The target is a bacterial acyltransferase: MSRIFKGSLRLWYYSVGFLFLKIVGYVPSYNLRRWVYRLFGVRIGNKSHIYMGTEIRSPSNIQIGTGTSIGHGAILDGRGGLLIGNNVNFSTGVWIWTAEHVVNSGDFVVRREPVYIQDHVWCSARVTILPGVTIGEGAVVAAGAVVTKDVEPYTIVGGVPAKKIGERSKNLQYTIAQHLPMI

The starting binder is a helical miniprotein of 68 residues: SERREALAELFTDPSSPLYFIIAVAFSDDPELFDEFLDAAVAVAENDSDEAMDRHRAIFRRGWRRKAQ

Folding the sequences together gives this model.
């Protein structure tokens, strides 16, 4: 079989896998979704939940700690590497991108850079995080924000692009791991 | 075992959401499917990173063989 024909078959199987993971994202069983994601390579710690409607890319490059909750309709892009820590909370519709086209390259070269979400981070609804960003421990990202640069620990950021708007208490001693088994 | 039978039904029932992906990976290799099923039982009995890594490796052998 020629290299070109083998290359086309590999792309087809990757596309089928991506589609399957997207379809599984709408199955109303947390345990089934978790098992399938882990079968495809996502590392998911104990008491962590990925809710319905989540889109996953490059699952083997995604690691999620313990007690973390990923709200409905997320995008978890592992193409550049994605590490999400412990006791992280994503509200509905949080999108994390680890790959992007380089606008000023003249040929739209794809750049892949890792995203790190450290422990106890809270991302509110419809937050977007761009490649190469580290969100420091305990940081809060306000609803609708687009995070383009690193966020310092225990700060509150908001807006497009996100800027510091406050500070958060460092006495965070709670676990966010509650789940709805059928959702 | 009872758990093994339940998992076998889940993986082979055409109405299961898993049927297509399991059929693609294992329909031409029943011995590999038996390995996959045993590994799935091991994860269900003792969910550890090691058990899950073995389970995933068997799945990848079935799945990626189709892409080569």
């Amino acid at each position: 079989m020629s290299r070109i024909f083998k290359g086309s078959l590999r792309l087809w199987y990757y596309s089928v896998g991506f589609l399957f993971l997207k379809i599984v994202g709408y199955v109303p069983s947390y345990n089934l979704r978790r098992w399938v994601y882990r079968l495809f390579g996502v590392r998911i710690g104990n008491k962590s939940h990925i809710y319905m409607g989540t889109e996953i890319r490059s699952p083997s490059n995604i690691q999620i700690g313990t007690g973390t909750s990923i709200g409905h309709g997320a995008i978890l892009d592992g193409r550049g590497g994605l590490l999400i820590g412990n006791n992280v909370n994503f509200s509905t519709g949080v999108w994390i991108w680890t790959a992007e086209h380089v606008v000023n390259s003249g040929d739209f070269v794809v750049r892949r850079e890792p995203v790190y979400i450290q422990d106890h981070v809270w991302c509110s609804a419809r937050v977007t995080i761009l490649p190469g960003v580290t969100i420091g421990e305990g940081a809060v990202v306000a609803a609708g924000a687009v995070v383009t640069k690193d966020v310092e620990p225990y700060t509150i950021v908001g807006g497009v692009p996100a800027k510091k708007i406050g500070e958060r208490s460092k006495n965070l001693q709670y676990t966010i791991a509650q789940h709805l088994p059928m959702i | 075992s009872e758990r093994r039978e339940a998992l076998a039904e889940l993986f082979t029932d055409p109405s299961s959401p898993l049927y297509f992906i399991i059929a693609v990976a294992f329909s031409d290799d029943p011995e590999l499917f038996d390995e996959f099923l045993d590994a799935a039982v091991a994860v269900a009995e003792n969910d550890s990173d090691e058990a899950m890594d073995r389970h995933r490796a068997i799945f990848r052998r079935g799945w990626r063989r189709k892409a080569q």

The site is mostly helical and hydrophobic, taking in target Tyr13, Val16, Phe20, Leu32, Trp35, Leu39 and Phe40, with Arg38 and Arg43 adding positive charge. Nothing here is measured; structures and outcomes alike are computed.

The first variant makes three swaps in the binder's fourth helix: Asp49 to Glu, Trp63 to Phe and Ala67 to Ser. Asp49 grazes target Arg38, Trp63 rests on target Tyr13 and Val16, and Ala67 meets target Arg10 and Tyr13. With these swaps, the predicted complex is much weaker. No reliable pose emerges, and the blame cannot be apportioned.

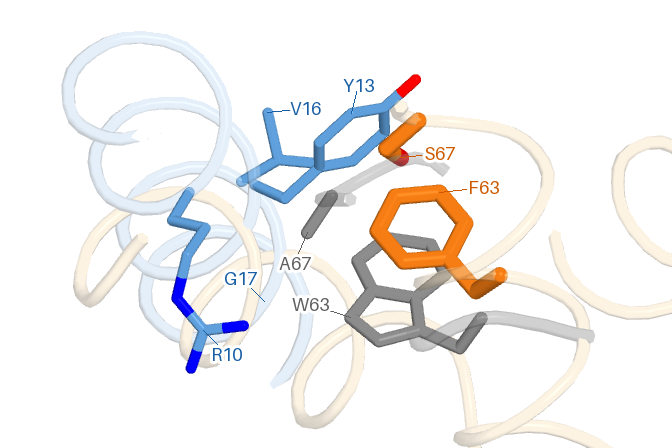
Trp63 to Phe and Ala67 to Ser, old side chains gray and new orange, with target Arg10, Tyr13 and Val16 in blue. Only one of the repeated predictions is pictured each time, with dashes for its possible hydrogen bonds; a bond that most other predictions lack is treated as absent in the text.

Back on the starting design, binder Phe20 to Trp enlarges a second-helix ring lying against target Val16. The predicted effect on binding is negative. The binder's placement becomes uncertain, perhaps because the indole is too bulky.

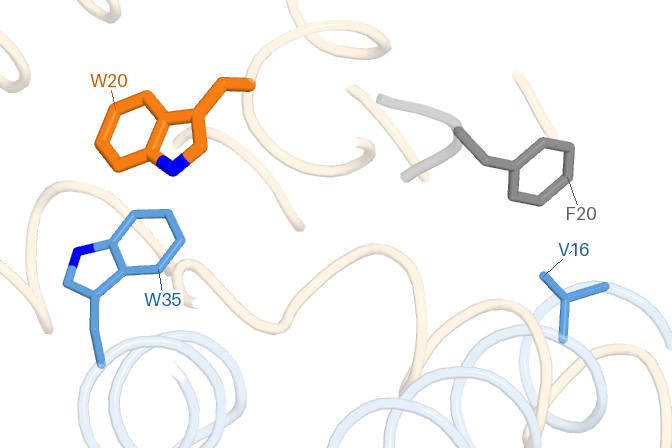
Binder Phe20 to Trp, overlaid near target Val16 and Trp35.

Pro17 to Ile, in the same helix, replaces a residue that brushes target Phe20 and Leu32. In the model, this seems favorable to binding. Isoleucine keeps those light contacts and also just reaches target Ile23 and Val27, probably covering more hydrophobic surface. The swap is carried forward.

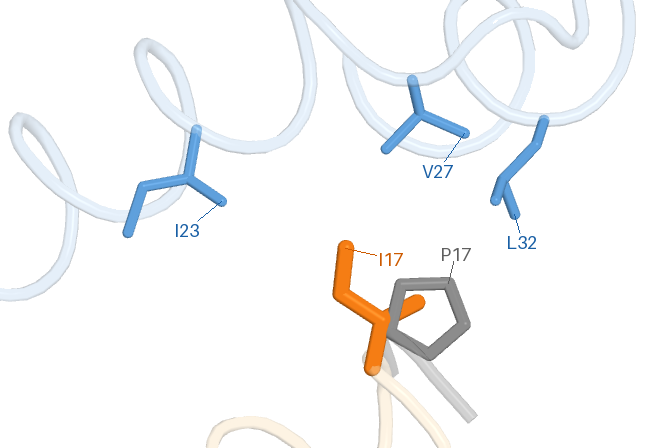
Pro17 to Ile, with target Ile23, Val27 and Leu32.

Met52 to Phe, Asp53 to Glu and Ala67 to Leu come together in the fourth helix. Met52 lies against target Arg38 and Leu39, Asp53 pairs with target Arg43, and Ala67 touches target Tyr13. Predicted binding moves downward. Phe52 adds target Trp35 and Leu67 adds target Arg10, but Glu53 loses the salt bridge, one possible contributor.

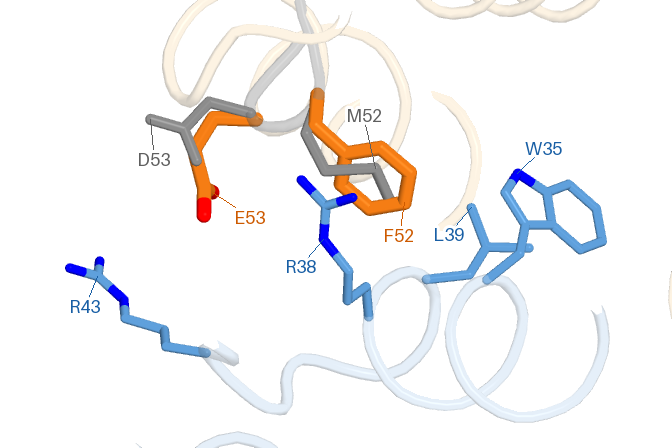
Met52 to Phe and Asp53 to Glu, with target Trp35, Arg38, Leu39 and Arg43.

Arg56 to Trp replaces a fourth-helix residue that touches target Leu39 and hydrogen-bonds to the backbone of target Arg38, despite nearby positive charges. With this swap, contact with the target is expected to weaken sharply. There is no dependable pose; a rigid ring probably cannot reproduce arginine's reach to the backbone.

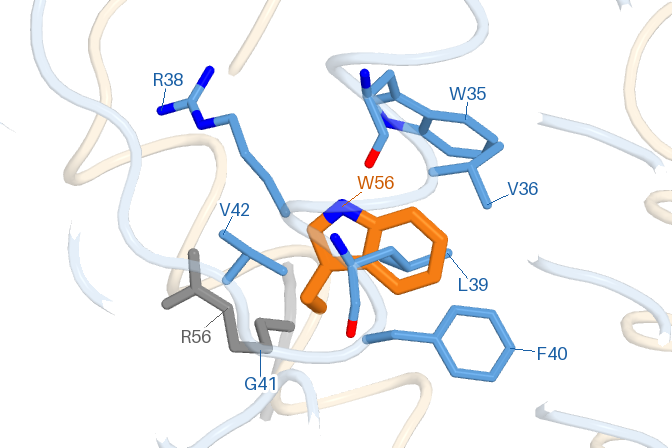
Arg56 to Trp, overlaid near target Arg38, Leu39 and Gly41.

Next door, His55 hydrogen-bonds to target Trp35 and leans on both it and Leu39. When His55 to Glu is introduced, the modelled complex is far weaker. The pose is unresolved, and I suspect a carboxylate is costly to bury against these hydrophobic residues.

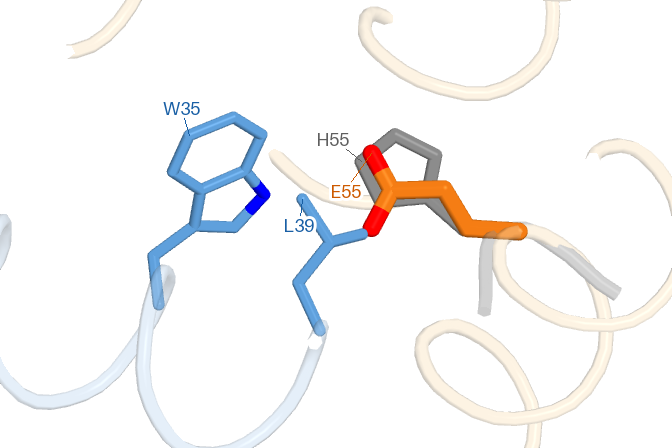
His55 to Glu, overlaid near target Trp35 and Leu39.

Another variant changes Ile17, Leu18 and Arg56 each to Gln. Ile17 has its light hydrophobic contacts, Leu18 sits on target Leu32 and Trp35, and Arg56 holds the target backbone. The computed effect is strongly negative. No clear arrangement survives, which could reflect added polarity, the missing arginine, or both.

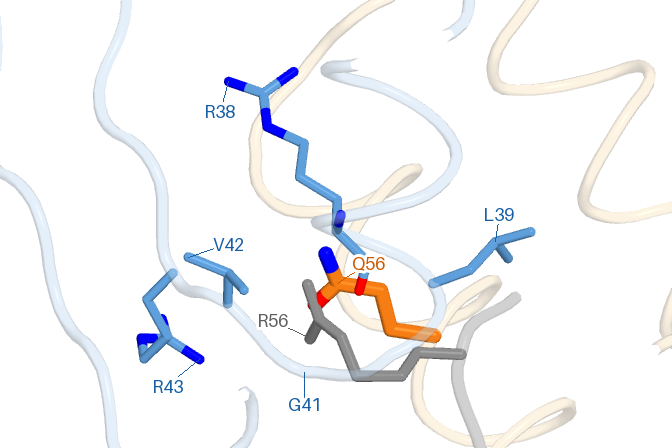
Arg56 to Gln, with target Arg38, Leu39 and Arg43.

Met52 to Asp puts an acid where methionine meets target Arg38 and Leu39. In the best design so far, it seems highly unfavorable to predicted binding. The binder finds no settled position. Despite the neighboring arginine, a short charged group is probably a poor substitute for a long nonpolar one.

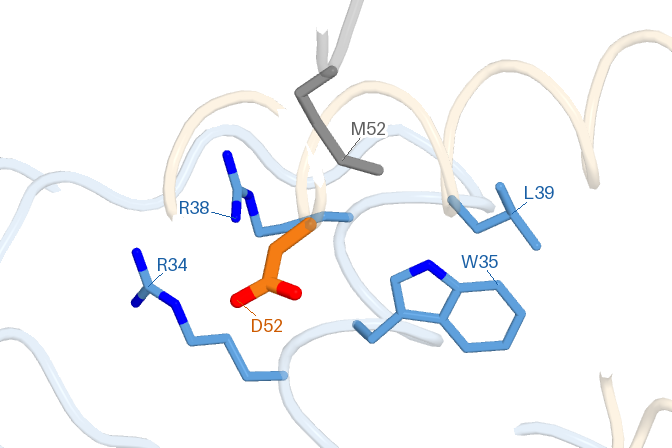
Met52 to Asp, overlaid near target Trp35, Arg38 and Leu39.

Now take Ile22 to Tyr in the second helix, Ser48 to Thr in a loop and Lys66 to Tyr in the fourth helix. Only Lys66 has a steady partner, target Tyr13. The predicted direction is upward, and all three are kept. Tyr66 stays on Tyr13, while Tyr22 and Thr48 make no lasting contact. Binder Ile17 gains target Val24 and binder Phe20 gains target Phe20, while binder Ile21 and Phe36 lose target Phe40 and Trp35, respectively. Ring contact or this repacking may help, but no swap is isolated.

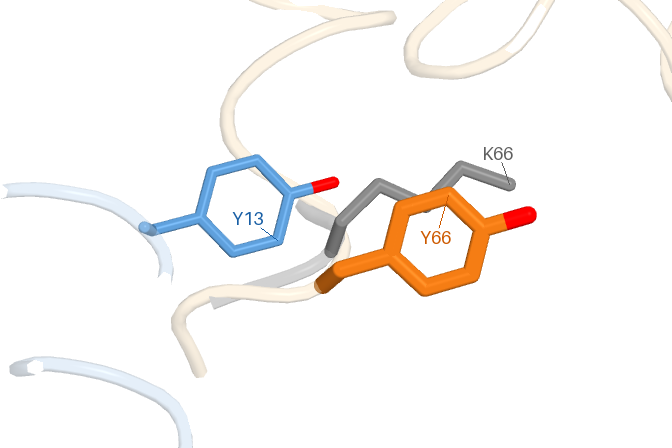
Lys66 to Tyr, with target Tyr13.

Binder Phe20 to Val comes with Arg60 to Leu and Trp63 to Gln. The phenylalanine touches target Val16 and Phe20, Arg60 skims target Phe40, Gly41 and Ser60, and Trp63 now covers target Gly17 and Phe40. With these swaps, binding is expected to persist about unchanged. Val20 retains target Phe20, while Leu60 and Gln63 disengage. New contacts, including a salt bridge from binder Asp49 to target Arg38, may compensate. The swaps are not kept.

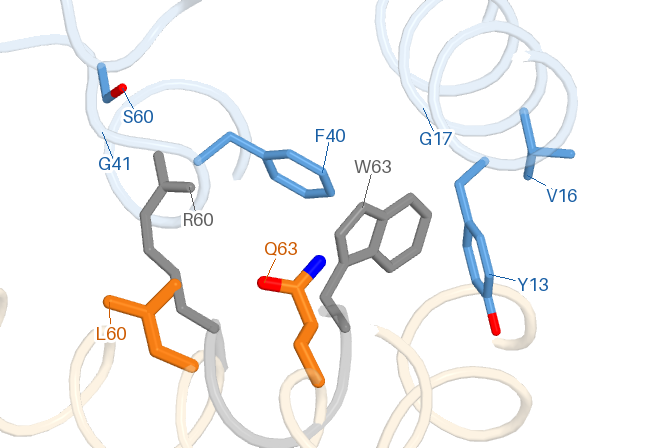
Trp63 to Gln and Arg60 to Leu, with target Gly17, Phe40, Gly41 and Ser60.

Arg56 to Trp returns in the updated binder, where the arginine still bonds to the backbone of target Arg38. With it, the predicted complex is much weaker. Again no pose is trustworthy, suggesting that this backbone contact matters.

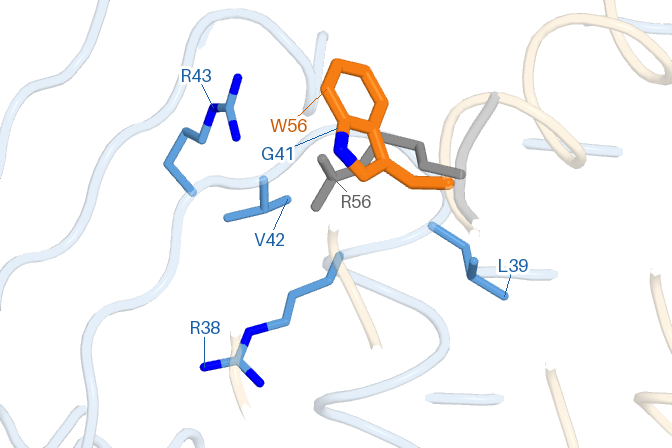
Arg56 to Trp, with target Arg38, Val42 and Arg43.

Phe59 to Asn removes a fourth-helix ring seated on target Leu39 and Phe40. The effect on modelled binding is severely negative. The binder cannot be placed reliably, presumably because a small amide leaves that greasy patch poorly covered.

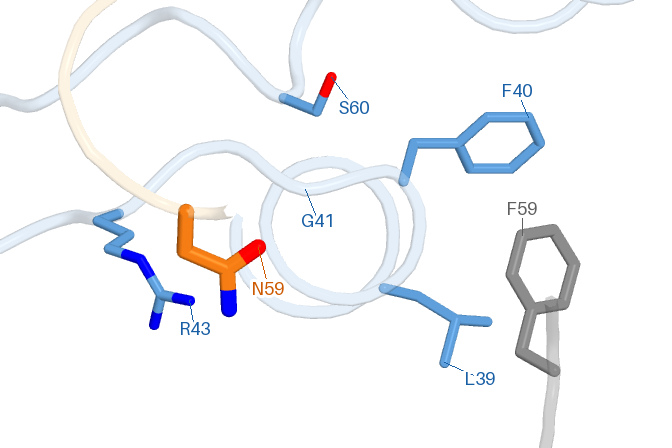
Phe59 to Asn, overlaid near target Leu39 and Phe40.

His55 to Leu revisits the residue that hydrogen-bonds to target Trp35 and touches Leu39. This seems favorable to predicted binding, and it joins the best design so far. Leucine contacts only target Leu39; binder Met52 loses that partner, and binder Arg56 gains a hydrogen bond to the backbone of target Val42. A compact nonpolar group apparently serves better than histidine with its hydrogen bond.

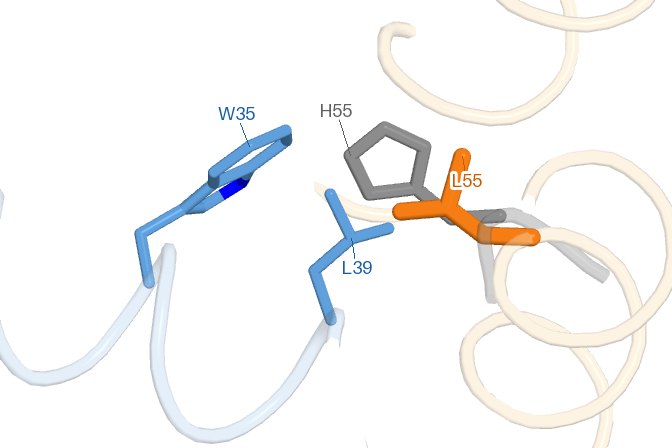
His55 to Leu, with target Trp35 and Leu39.

The next binder variant combines Leu18 to Pro, Phe20 to Tyr and Tyr66 to Leu. The leucine rests on target Leu32, the phenylalanine on target Val16 and Phe20, and Tyr66 now only grazes target Leu9 and Tyr13. Computed binding heads steeply downward. Pro18 scarcely reaches Leu32, the other two lose steady contact, and binder Ile17 leaves target Val24. Proline may distort the helix, though it is not tested alone.

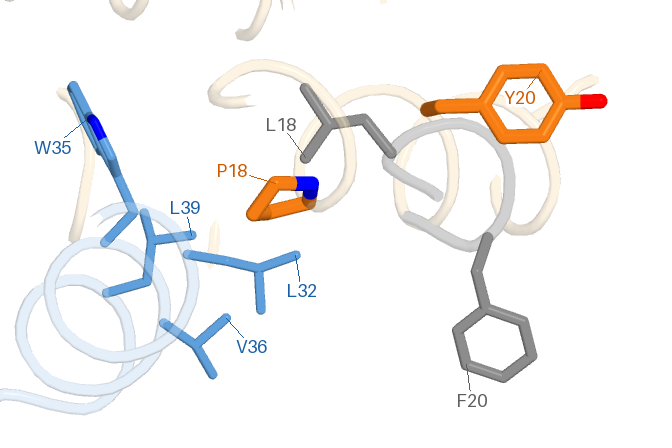
Binder Leu18 to Pro and Phe20 to Tyr, overlaid near target Leu32, Trp35 and Leu39.

Leu55 to Tyr enlarges the side chain resting on target Leu39. Once it is applied, the modelled association should weaken greatly. Tyrosine touches both target Trp35 and Leu39, but binder Leu18 loses target Leu32, so the larger ring may lever the second helix away.

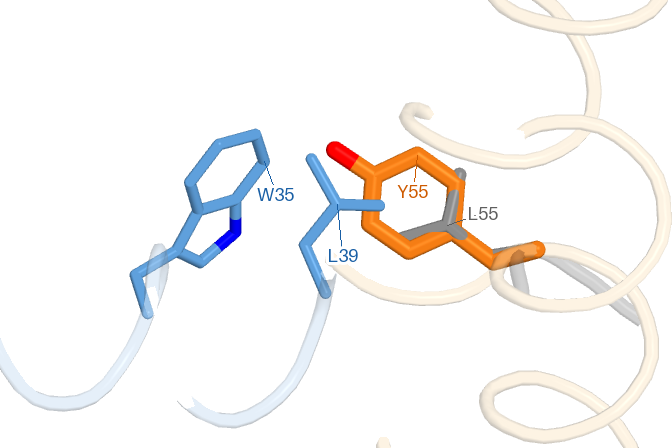
Leu55 to Tyr, with target Trp35 and Leu39.

Met52 now lies against target Arg38 alone. When Met52 to Phe is introduced by itself, the computed complex is far weaker. No convincing pose remains, and my guess is that methionine's flexible chain fits where a ring cannot.

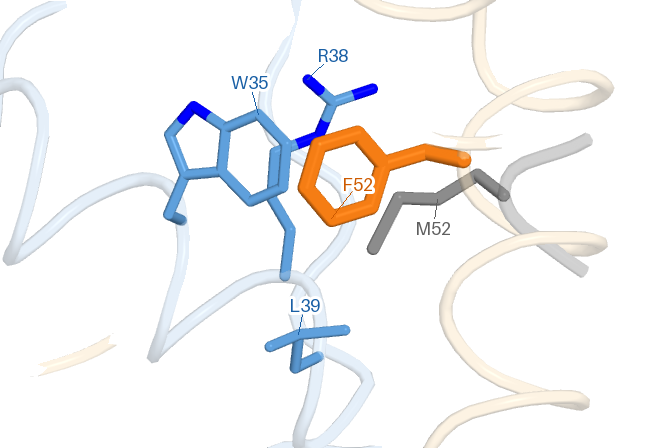
Met52 to Phe, with target Trp35, Arg38 and Leu39.

Leu55 to Tyr reappears alongside Phe59 to Leu and Tyr66 to Val. Leu55 and Phe59 share target Leu39, Phe59 also meets target Phe40, and Tyr66 brushes target Leu9 and Tyr13. The predicted effect is strongly negative. The pose is uncertain; Tyr55 could account for the loss, so we learn little about the other swaps.

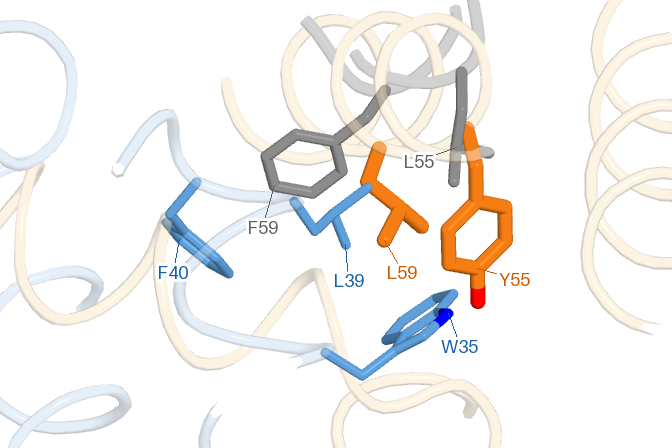
Phe59 to Leu and Leu55 to Tyr, overlaid near target Trp35, Leu39 and Phe40.

Phe36 to Ala, in the third helix, is combined with Met52 to Leu and Phe59 to Arg. Both phenylalanines touch target Leu39, Phe59 also covers target Phe40, and Met52 meets target Arg38. In the model, the combination seems very unfavorable to binding. It has no well-defined pose, plausibly because target Leu39 loses two aromatic partners and gains a charged neighbor.

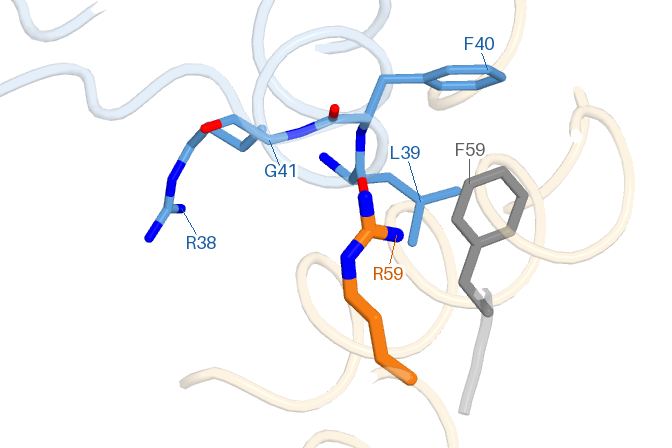
Phe59 to Arg, overlaid near target Arg38, Leu39 and Phe40.

The best design overall, predicted to bind far better than the start, carries Pro17 to Ile, Ile22 to Tyr, Ser48 to Thr, His55 to Leu and Lys66 to Tyr: SERREALAELFTDPSSILYFIYAVAFSDDPELFDEFLDAAVAVAENDTDEAMDRLRAIFRRGWRRYAQ

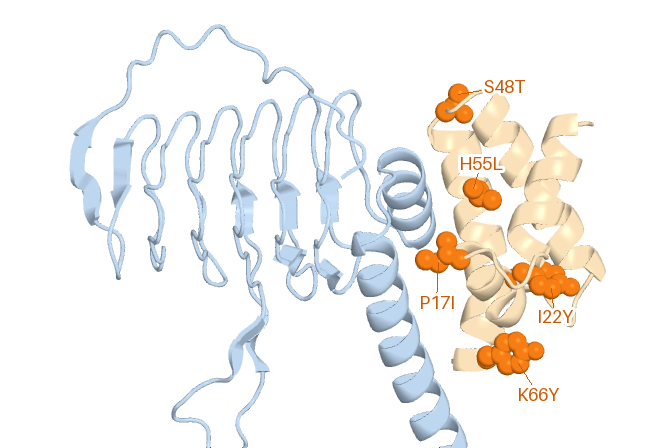
The final complex, target pale blue and binder pale orange, with side chains changed from the start as orange spheres.

The predictions favor a hydrophobic center around target Leu39 and Phe40, supplied in this confidently modelled interface by binder Phe36, Phe59 and a compact Leu55. On the binder's second helix, nonpolar Ile17, Leu18, Phe20 and Ile21 extend the cover over target Val16, Phe20, Val24 and Leu32. At the charged edge, they favor a flexible Met52 against target Arg38 and an Arg56 that reaches the target backbone, while binder Asp47 and Asp53 pair with target Arg38 and Arg43.

They disfavor acids or large rings at binder positions 52 and 55, tryptophan at 20 or 56, and a small polar residue at 59. Even where a bigger side chain touches more of the target, the predicted fit as a whole can suffer.